# Reading antibody substitutions against a Streptomyces DUF6415 protein

The target is a DUF6415 family natural product biosynthesis protein from Streptomyces.

Target sequence: MNGPGGVRTESARKLTKKVLAWSTSEEKAPTLEEADTALALLTTYGKEFRDTVTTAYHQLPAGSAVAERVQATLGEASRRLDHPLPERTRKAVVGRAQNIARLLEALLRAAATTEHEDVDRP

Starting antibody Fv, numbered sequentially along each chain: VH: QVQLVQSGAEMKKPGSSVKVSCKASGGTFSRYSIDWVRQAPGQGLEWMGGILPRSGTAKYAEKFQGRLTITADRATNTAYMELSSLRFEDTAIYYCARYGPESTGTGAFAYWGQGTLVTVSS VL: DIVMTQSPLSLPVTPGEPASISCRSNQSVPPNTLLNAVNWYLQRPGQSPQVLIYFGSKRAPGVPDRFSGSGSGTDFTLKISRVEAEDVGVYYCMQRNAKTITFGPGTKVDIK

The predicted pose of the binder on its target:
């Protein structure tokens, strides 16, 4: 898959879209099990993309505007991804999942801004 | 694996310019910043600037802004630095260096050229 | 601007004894363990620098486990648990942020 998407990127985008669409209404909210499963996957994706963006950041020249913006995103990512969940109510887990989903969108945008135009030709 | 081979020593007069080459082999050229670091006799290491070959984006330490030009030729996998208006204090060994991938030192200069002595004298 | 200092600047050692080199930055590195680290380089006499430690504590390939790095924020340390004759040279710490790269002044390690 060319451009920003690989299979894992597309899976992360799909899950993010799903989780951000969740309702806070009890009738339409996910079950605790569904929210837990999504939170675990989002956290895994978040850590993987954080690591990928970190590697890309360190390949850029110091002084570039892209490096400055990406550095801010990486600092926020570390704070959010490692913060423990204080309680495991359905609402708390859904809120955390949506928070991590928004962070994952930021990481995906950061990855795109570090993407090199000249992808090595096969 | 990755090797950086630099051009030979230069003898220059004050007020002239010098151009040093750094040819990379054994890896992906376009995605890693190639940076220049110099070392005056008996002194420490000083970062000068770097270039991302994919974008052609070059960034310079403030001290060298206006005198230093860094370029890259993707057809030959070669980076260049040109330092103009040379002074006696520009006498130094000039190194090119490249960031490593995660397995060899992400965020660090894992690969260094052999150095190019530039002597500025009247 | 980042200012890096190292202590000591000169470190005579006896083979077999431990050694410790400090590096201090006047600016705290942003909060992120992957961004809060310094890199350590050894330059042996007549050679190009070589990376020993990256991200504060990770050893580069081929670097013996007698070398270890630690620290955070503004204070970082390189330790050699048992110095060997081949460890002679100048040790530099380096900090990178999004804007610039700064090396410490170097610590020259020599055999007594």
């Amino acid at each position: 898959m060319n451009g920003p998407g690989g299979v894992r990127t597309e899976s992360a985008r799909k899950l993010t879209k799903k989780v951000l669409a969740w309702s806070t209404s009890e009738e339409k909210a996910p079950t605790l099990e569904e929210a837990d499963t999504a939170l675990a996957l989002l956290t895994t994706y978040g850590k993987e993309f954080r690591d990928t963006v970190t590697t890309a950041y360190h390949q850029l020249p110091a002084g570039s505007a892209v490096a400055e913006r990406v550095q801010a995103t990486l600092g926020e990512a570390s704070r959010r991804l490692d913060h423990p969940l204080p309680e495991r109510t359905r609402k708390a887990v859904v809120g955390r999942a949506q928070n991590i989903a928004r962070l994952l969108e930021a990481l995906l945008r950061a990855a795109a801004t570090t993407e090199h135009e000249d992808v090595d030709r096969p | 694996q990755v090797q950086l081979v630099q051009s030979g020593a230069e003898m220059k007069k004050p007020g002239s310019s010098v151009k040093v080459s750094c040819k990379a082999s054994g890896g992906t050229f376009s995605r890693y910043s190639i940076d220049w670091v110099r070392q005056a006799p008996g002194q420490g290491l000083e970062w000068m600037g770097g270039i991302l070959p994919r974008s052609g984006t070059a960034k310079y330490a403030e001290k060298f802004q206006g005198r230093l030009t860094i370029t890259a030729d993707r057809a030959t996998n070669t980076a260049y630095m040109e330092l103009s208006s040379l002074r006696f204090e520009d006498t130094a060994i000039y190194y090119c260096a490249r960031y490593g991938p995660e397995s060899t030192g992400t965020g660090a200069f894992a690969y260094w050229g052999q150095g190019t002595l530039v002597t500025v004298s009247s | 601007d980042i200012v890096m200092t190292q202590s000591p600047l000169s470190l005579p050692v006896t083979p077999g004894e431990p050694a410790s080199i400090s590096c201090r930055s006047n600016q705290s590195v942003p909060p992120n363990t992957l961004l809060n680290a310094v890199n350590w380089y050894l330059q042996r006499p007549g050679q190009s620098p070589q990376v020993l430690i990256y991200f504060g504590s990770k050893r580069a390939p081929g670097v013996p486990d007698r070398f270890s790095g630690s620290g955070s924020g503004t204070d970082f340390t390189l330790k050699i648990s048992r110095v060997e004759a081949e460890d002679v040279g100048v040790y530099y710490c380096m900090q990178r942020n999004a804007k610039t790269i700064t090396f410490g002044p170097g610590t020259k390690v020599d055999i007594k």

Every structure and binding effect here comes from computational prediction, and none has been measured.

## Variant 1

What does heavy-chain E102->R in CDR-H3 do to the starting design?

Result: Predicted affinity increases, and this variant becomes the running best. The glutamate only grazes the target's T55, and the arginine holds no consistent contact in this model. Light-chain R96 takes over from heavy-chain T106 in packing against the target's H58. These contacts do not explain the gain, though a positive charge may suit a target helix that carries the acidic E48 and D51.

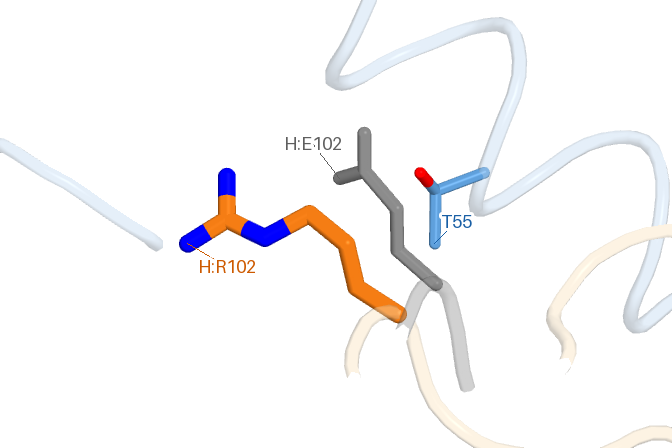
Heavy-chain E102->R near the target's T55, with the old side chain gray, the new one orange and target residues blue. Dashes in these pictures mark polar contacts in a single prediction; the description keeps to bonds found in a majority of the models.

## Variant 2

How does light-chain I101->T in CDR-L3 compare with the running best?

Result: It scores far below and is dropped. The isoleucine packs against the target's A62, whereas the threonine variant cannot be placed reliably on the target. A smaller, more polar side chain probably makes a poor partner for that alanine's methyl group.

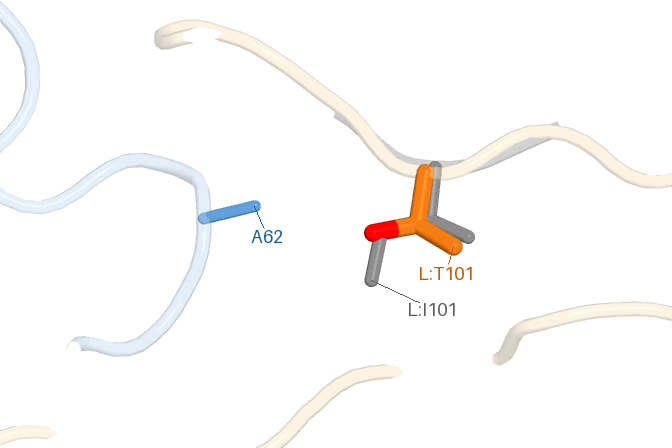
Light-chain I101->T, overlaid on the earlier pose, with the target's A62.

## Variant 3

What happens when heavy-chain Y99->M and S103->G are combined in CDR-H3?

Result: The pair is predicted to boost binding, and both substitutions are carried forward. The tyrosine packs on the target's H58, which the methionine only brushes. Position 103 has no stable contact with either residue. Elsewhere, heavy-chain T57 gains packing against the target's D120. The loop may settle more easily with less bulk, but neither substitution can be credited alone.

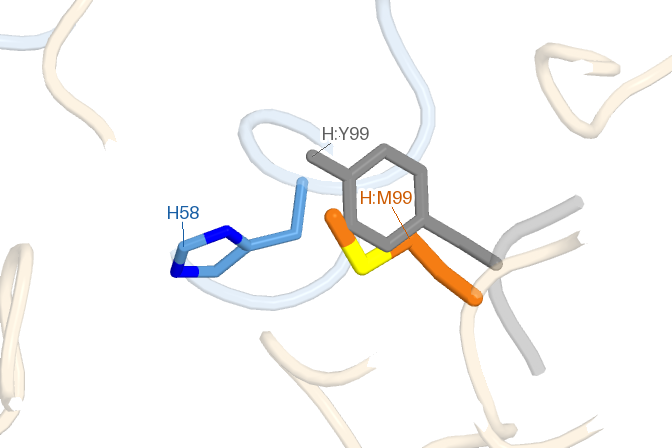
Heavy-chain Y99->M beside the target's H58.

## Variant 4

What follows from heavy-chain G107->R, further along CDR-H3?

Result: Predicted affinity decreases sharply, so the glycine stays. It lies at the edge of contact with the target's H58, and with arginine there is no trustworthy model of the complex. The likely difficulty is fitting a long, charged side chain into a space that held none.

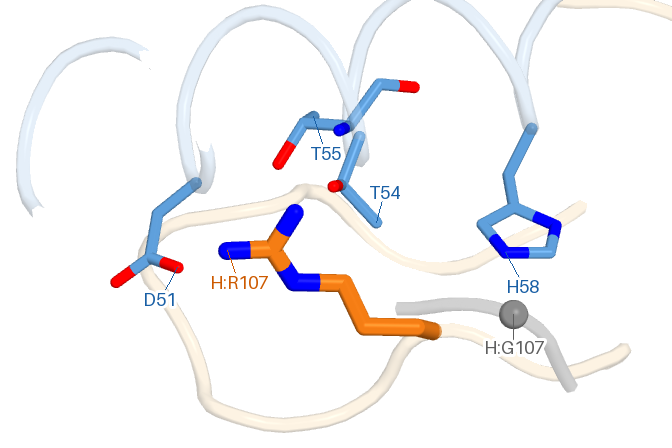
Heavy-chain G107->R, overlaid on the earlier pose, with the target's D51, T54, T55 and H58.

## Variant 5

How do heavy-chain I51->L in CDR-H2 and light-chain A98->V in CDR-L3 fare together?

Result: This variant scores far below the running best and is set aside. Position 51 hardly reaches the target's P61 either way. A98 lies against the target's A67, E68 and Q71, and its backbone hydrogen-bonds to Y57, Q71 and G63. Valine keeps the G63 bond and packs on Y57, E68 and Q71, but loses the bonds to Y57 and Q71.

Light-chain N36 also loses its bond to the target's Y57, and new bonds to the target's S78 and H58 do not compensate. The branched valine may hold the backbone away from its partners, although the leucine could contribute too.

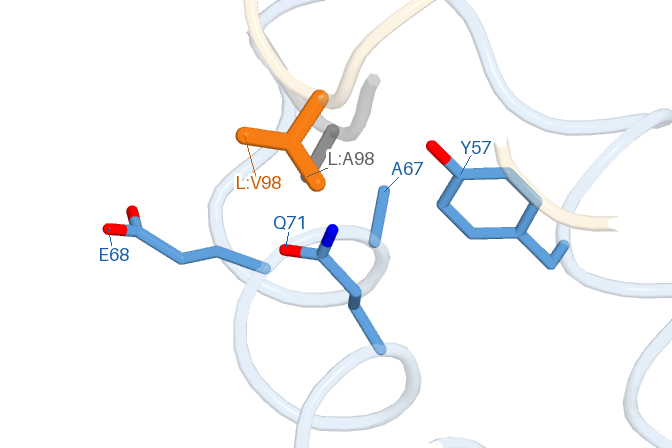
Light-chain A98->V among the target's Y57, A67, E68 and Q71.

## Variant 6

What is the effect of heavy-chain R54->Y in CDR-H2 with light-chain A98->Q?

Result: Together they are predicted to diminish binding greatly, and neither is kept. R54 forms a salt bridge with the target's E115 and a hydrogen bond to the backbone of T114. The variant has no dependable pose. Tyrosine cannot supply the charge, and glutamine may crowd the alanine's snug site, so either could be responsible.

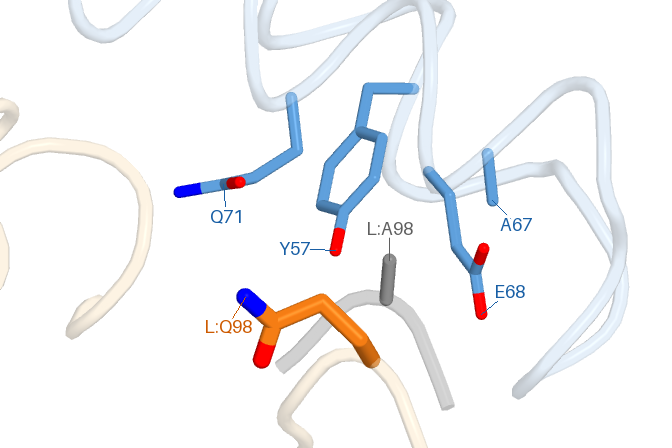
Light-chain A98->Q with the target's Y57, A67, E68 and Q71.

## Variant 7

Where do heavy-chain S33->D in CDR-H1 and M99->Q in CDR-H3 leave the design?

Result: They put it far below the running best, which stands. S33 makes a backbone-to-backbone hydrogen bond with the target's Q59 and packs on P61, while M99 skims H58. No convincing complex emerges after the change. Burying an aspartate against proline could be costly, but its effect cannot be separated from the glutamine's.

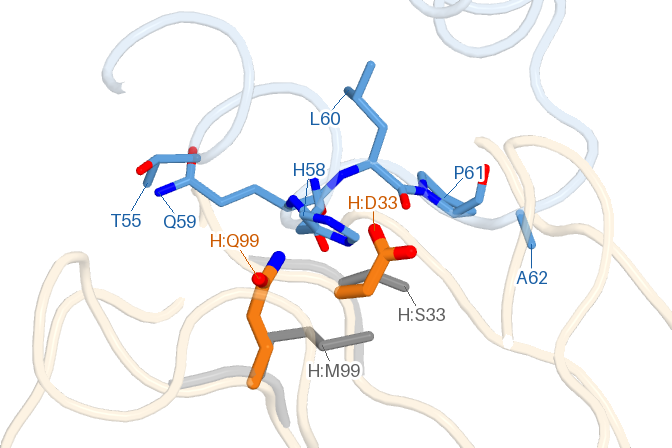
Heavy-chain S33->D and M99->Q, overlaid on the earlier pose, with the target's T55 and H58 through A62.

## Variant 8

What comes of pairing heavy-chain L52->I in CDR-H2 with light-chain N32->Y in CDR-L1?

Result: Predicted affinity decreases, and the pair is discarded. The leucine packs on the target's P61 and V119, the isoleucine only on P61. N32 just brushes the target's S78 and D82, whereas tyrosine packs on R50 and T54 and hydrogen-bonds to D51 and T54.

The antibody also shifts. CDR-H3 gains contacts, including a salt bridge from R102 to the target's D118, but heavy-chain Y32 and S33 lose their hold on the target's Q59 and P61. The new contacts seem to be worth less than those they displace.

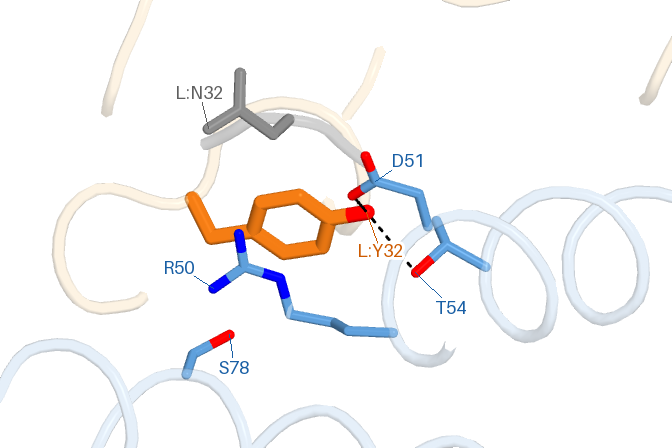
Light-chain N32->Y with the target's R50, D51, T54 and S78, the old binder overlaid on the new pose.

## Variant 9

How does the design respond to heavy-chain R54->S plus light-chain N97->Y in CDR-L3?

Result: Predicted affinity decreases steeply, and both are rejected. No reliable pose is found. Serine cannot reproduce the arginine's salt bridge to the target's E115. N97 bonds to the target's Y57 through its backbone, which a bulky ring might displace. Both explanations remain possible.

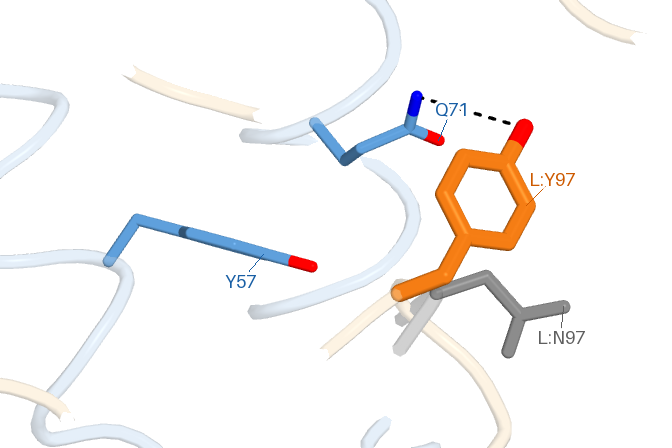
Light-chain N97->Y near the target's Y57 and Q71.

## Variant 10

What do light-chain R96->Y and A98->D, both in CDR-L3, bring?

Result: The variant scores far below the running best and goes no further. R96 packs on the target's Y57, H58 and A62 and hydrogen-bonds to the backbone of L60. With both positions changed, the binding mode is uncertain. Tyrosine may be unable to mimic the arginine, and aspartate would put a negative charge beside the target's E68.

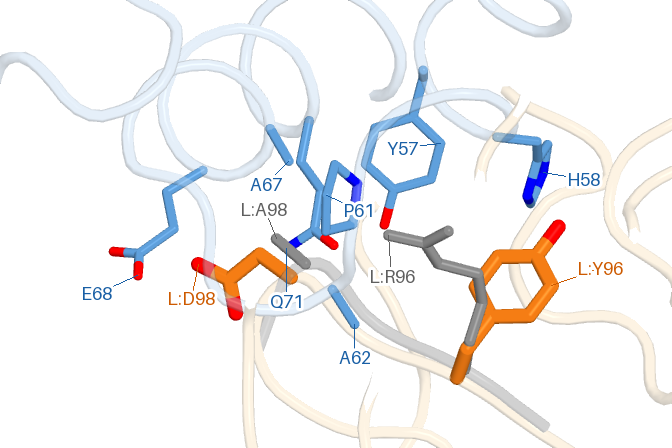
Light-chain R96->Y and A98->D, overlaid on the earlier pose, with target residues including Y57, H58, A62 and E68.

## Variant 11

And what of light-chain N97->S with A98->P in the same loop?

Result: This combination is predicted to diminish binding, so it is not adopted. Serine loses the asparagine's backbone bond to the target's Y57. Proline keeps the G63 bond and packing on the target's E68 and Q71, but not the bonds to Y57 and Q71. Light-chain R96 gains a bond to the backbone of that Y57, while light-chain N36 loses its own bond to the residue. Proline's lack of a backbone NH may account for part of the cost.

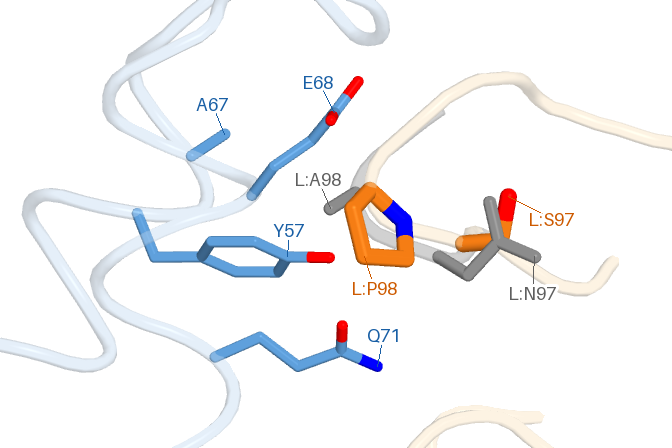
Light-chain N97->S and A98->P with the target's Y57, A67, E68 and Q71.

## Variant 12

What does light-chain R96->Q do on its own?

Result: Predicted affinity decreases drastically, and the arginine is retained. The glutamine variant has no credible placement on the target. Glutamine can donate hydrogen bonds but is shorter and neutral. This isolated change suggests that arginine's reach or charge matters along the target's Y57 to A62 stretch.

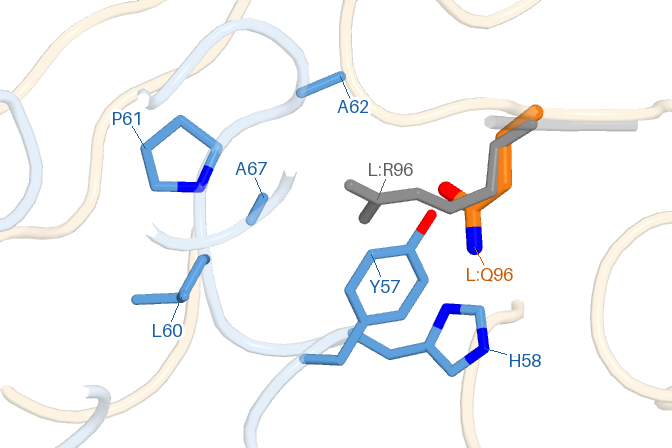
Light-chain R96->Q, overlaid on the earlier pose, with the target's Y57, H58, L60, P61, A62 and A67.

## Variant 13

How does heavy-chain R102->H perform alongside light-chain K99->N in CDR-L3?

Result: The pair scores far below the running best, which is unchanged. In the running best's model, R102 packs on the target's D51, T52 and T55 and hydrogen-bonds to T52 and the backbone of E48. Histidine packs and bonds only with T55. K99 packs on the target's E68 and bonds backbone to backbone with G63, while asparagine retains only glancing contact. Each substitution removes a long cation near acidic target residues, so both may contribute.

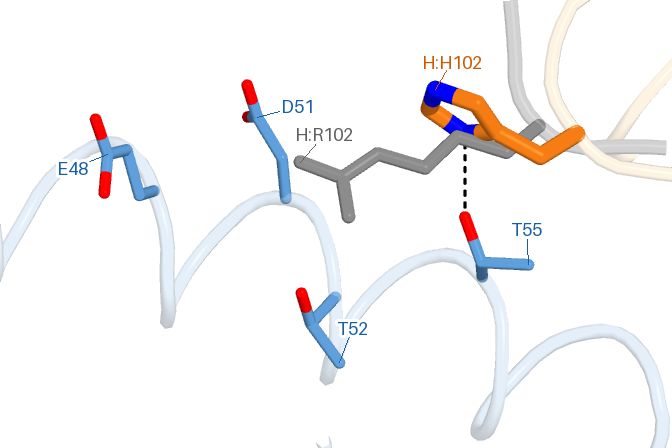
Heavy-chain R102->H with the target's E48, D51, T52 and T55.

## Variant 14

What changes with heavy-chain G107->S and light-chain F55->Y in CDR-L2?

Result: Predicted affinity increases, and both join the running best. Serine packs on the target's H58, which glycine hardly reaches. Tyrosine preserves the phenylalanine's packing on the target's T54 and H58. Heavy-chain R54 also gains hydrogen bonds to the backbone of the target's E115 and H116. Serine plausibly fills a gap too small for arginine, although the gain belongs to the pair.

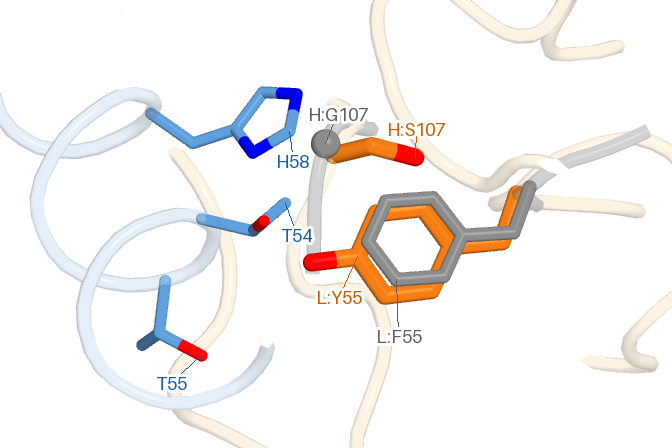
Heavy-chain G107->S and light-chain F55->Y with the target's T54, T55 and H58.

## Variant 15

What happens with heavy-chain R102->A and the light-chain reversion Y55->F?

Result: These are predicted to diminish binding severely, and neither is carried forward. Alanine gives up the arginine's packing on the target's D51 and its bond to T52, and merely grazes T55. Phenylalanine keeps contact with the target's H58 but not T54. Heavy-chain R31 also loses a salt bridge to the target's E115. Removing the arginine is a plausible main cause, but the reversion may share in the loss.

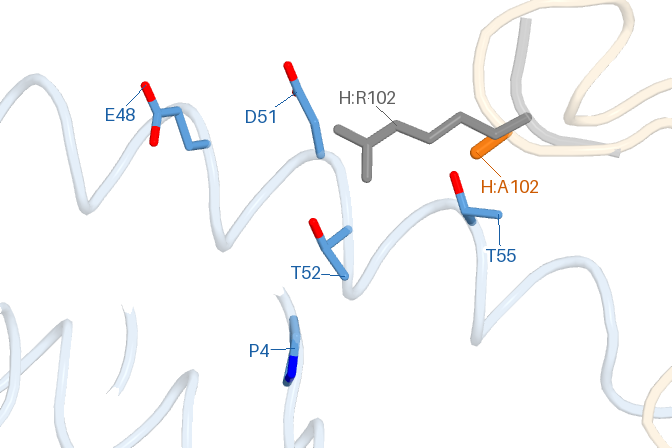
Heavy-chain R102->A with the target's P4, E48, D51, T52 and T55.

## The resulting design

Variant 14 is the overall best, scoring far above the start with a confidently modelled interface. It carries heavy-chain Y99->M, E102->R, S103->G and G107->S, and light-chain F55->Y.

Final sequence: VH: QVQLVQSGAEMKKPGSSVKVSCKASGGTFSRYSIDWVRQAPGQGLEWMGGILPRSGTAKYAEKFQGRLTITADRATNTAYMELSSLRFEDTAIYYCARMGPRGTGTSAFAYWGQGTLVTVSS VL: DIVMTQSPLSLPVTPGEPASISCRSNQSVPPNTLLNAVNWYLQRPGQSPQVLIYYGSKRAPGVPDRFSGSGSGTDFTLKISRVEAEDVGVYYCMQRNAKTITFGPGTKVDIK

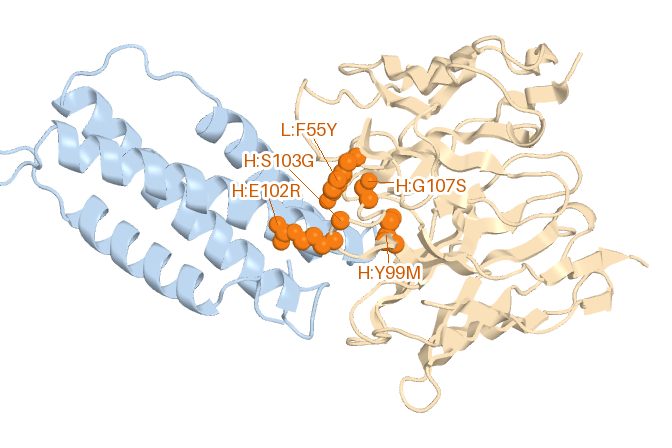
The final complex, with the target pale blue, the binder pale orange and side chains that differ from the start as orange spheres.

## What this target wants

The predictions favor a close fit around the target's Y57 to G63 stretch and neighboring E68 and Q71. Light-chain R96 and hydrophobic I101, both against the target's A62, have direct support from single substitutions. Light-chain A98 appears best kept small, with its backbone free to hydrogen-bond, although it is only ever changed in pairs. Heavy-chain S33 and L52 cover the target's P61, while small heavy-chain S107 and aromatic light-chain Y55 meet H58.

Around this center, the models favor long, positive side chains near acidic target residues: heavy-chain R102 by D51, heavy-chain R31 and R54 by E115, heavy-chain K59 by D120 and light-chain K99 by E68. They argue against shortening R96 or R102, making light-chain 101 polar, adding bulk at light-chain 98 or placing a large residue at heavy-chain 107. New contacts are also unlikely to help if they cost the hold on the target's Q59 and P61.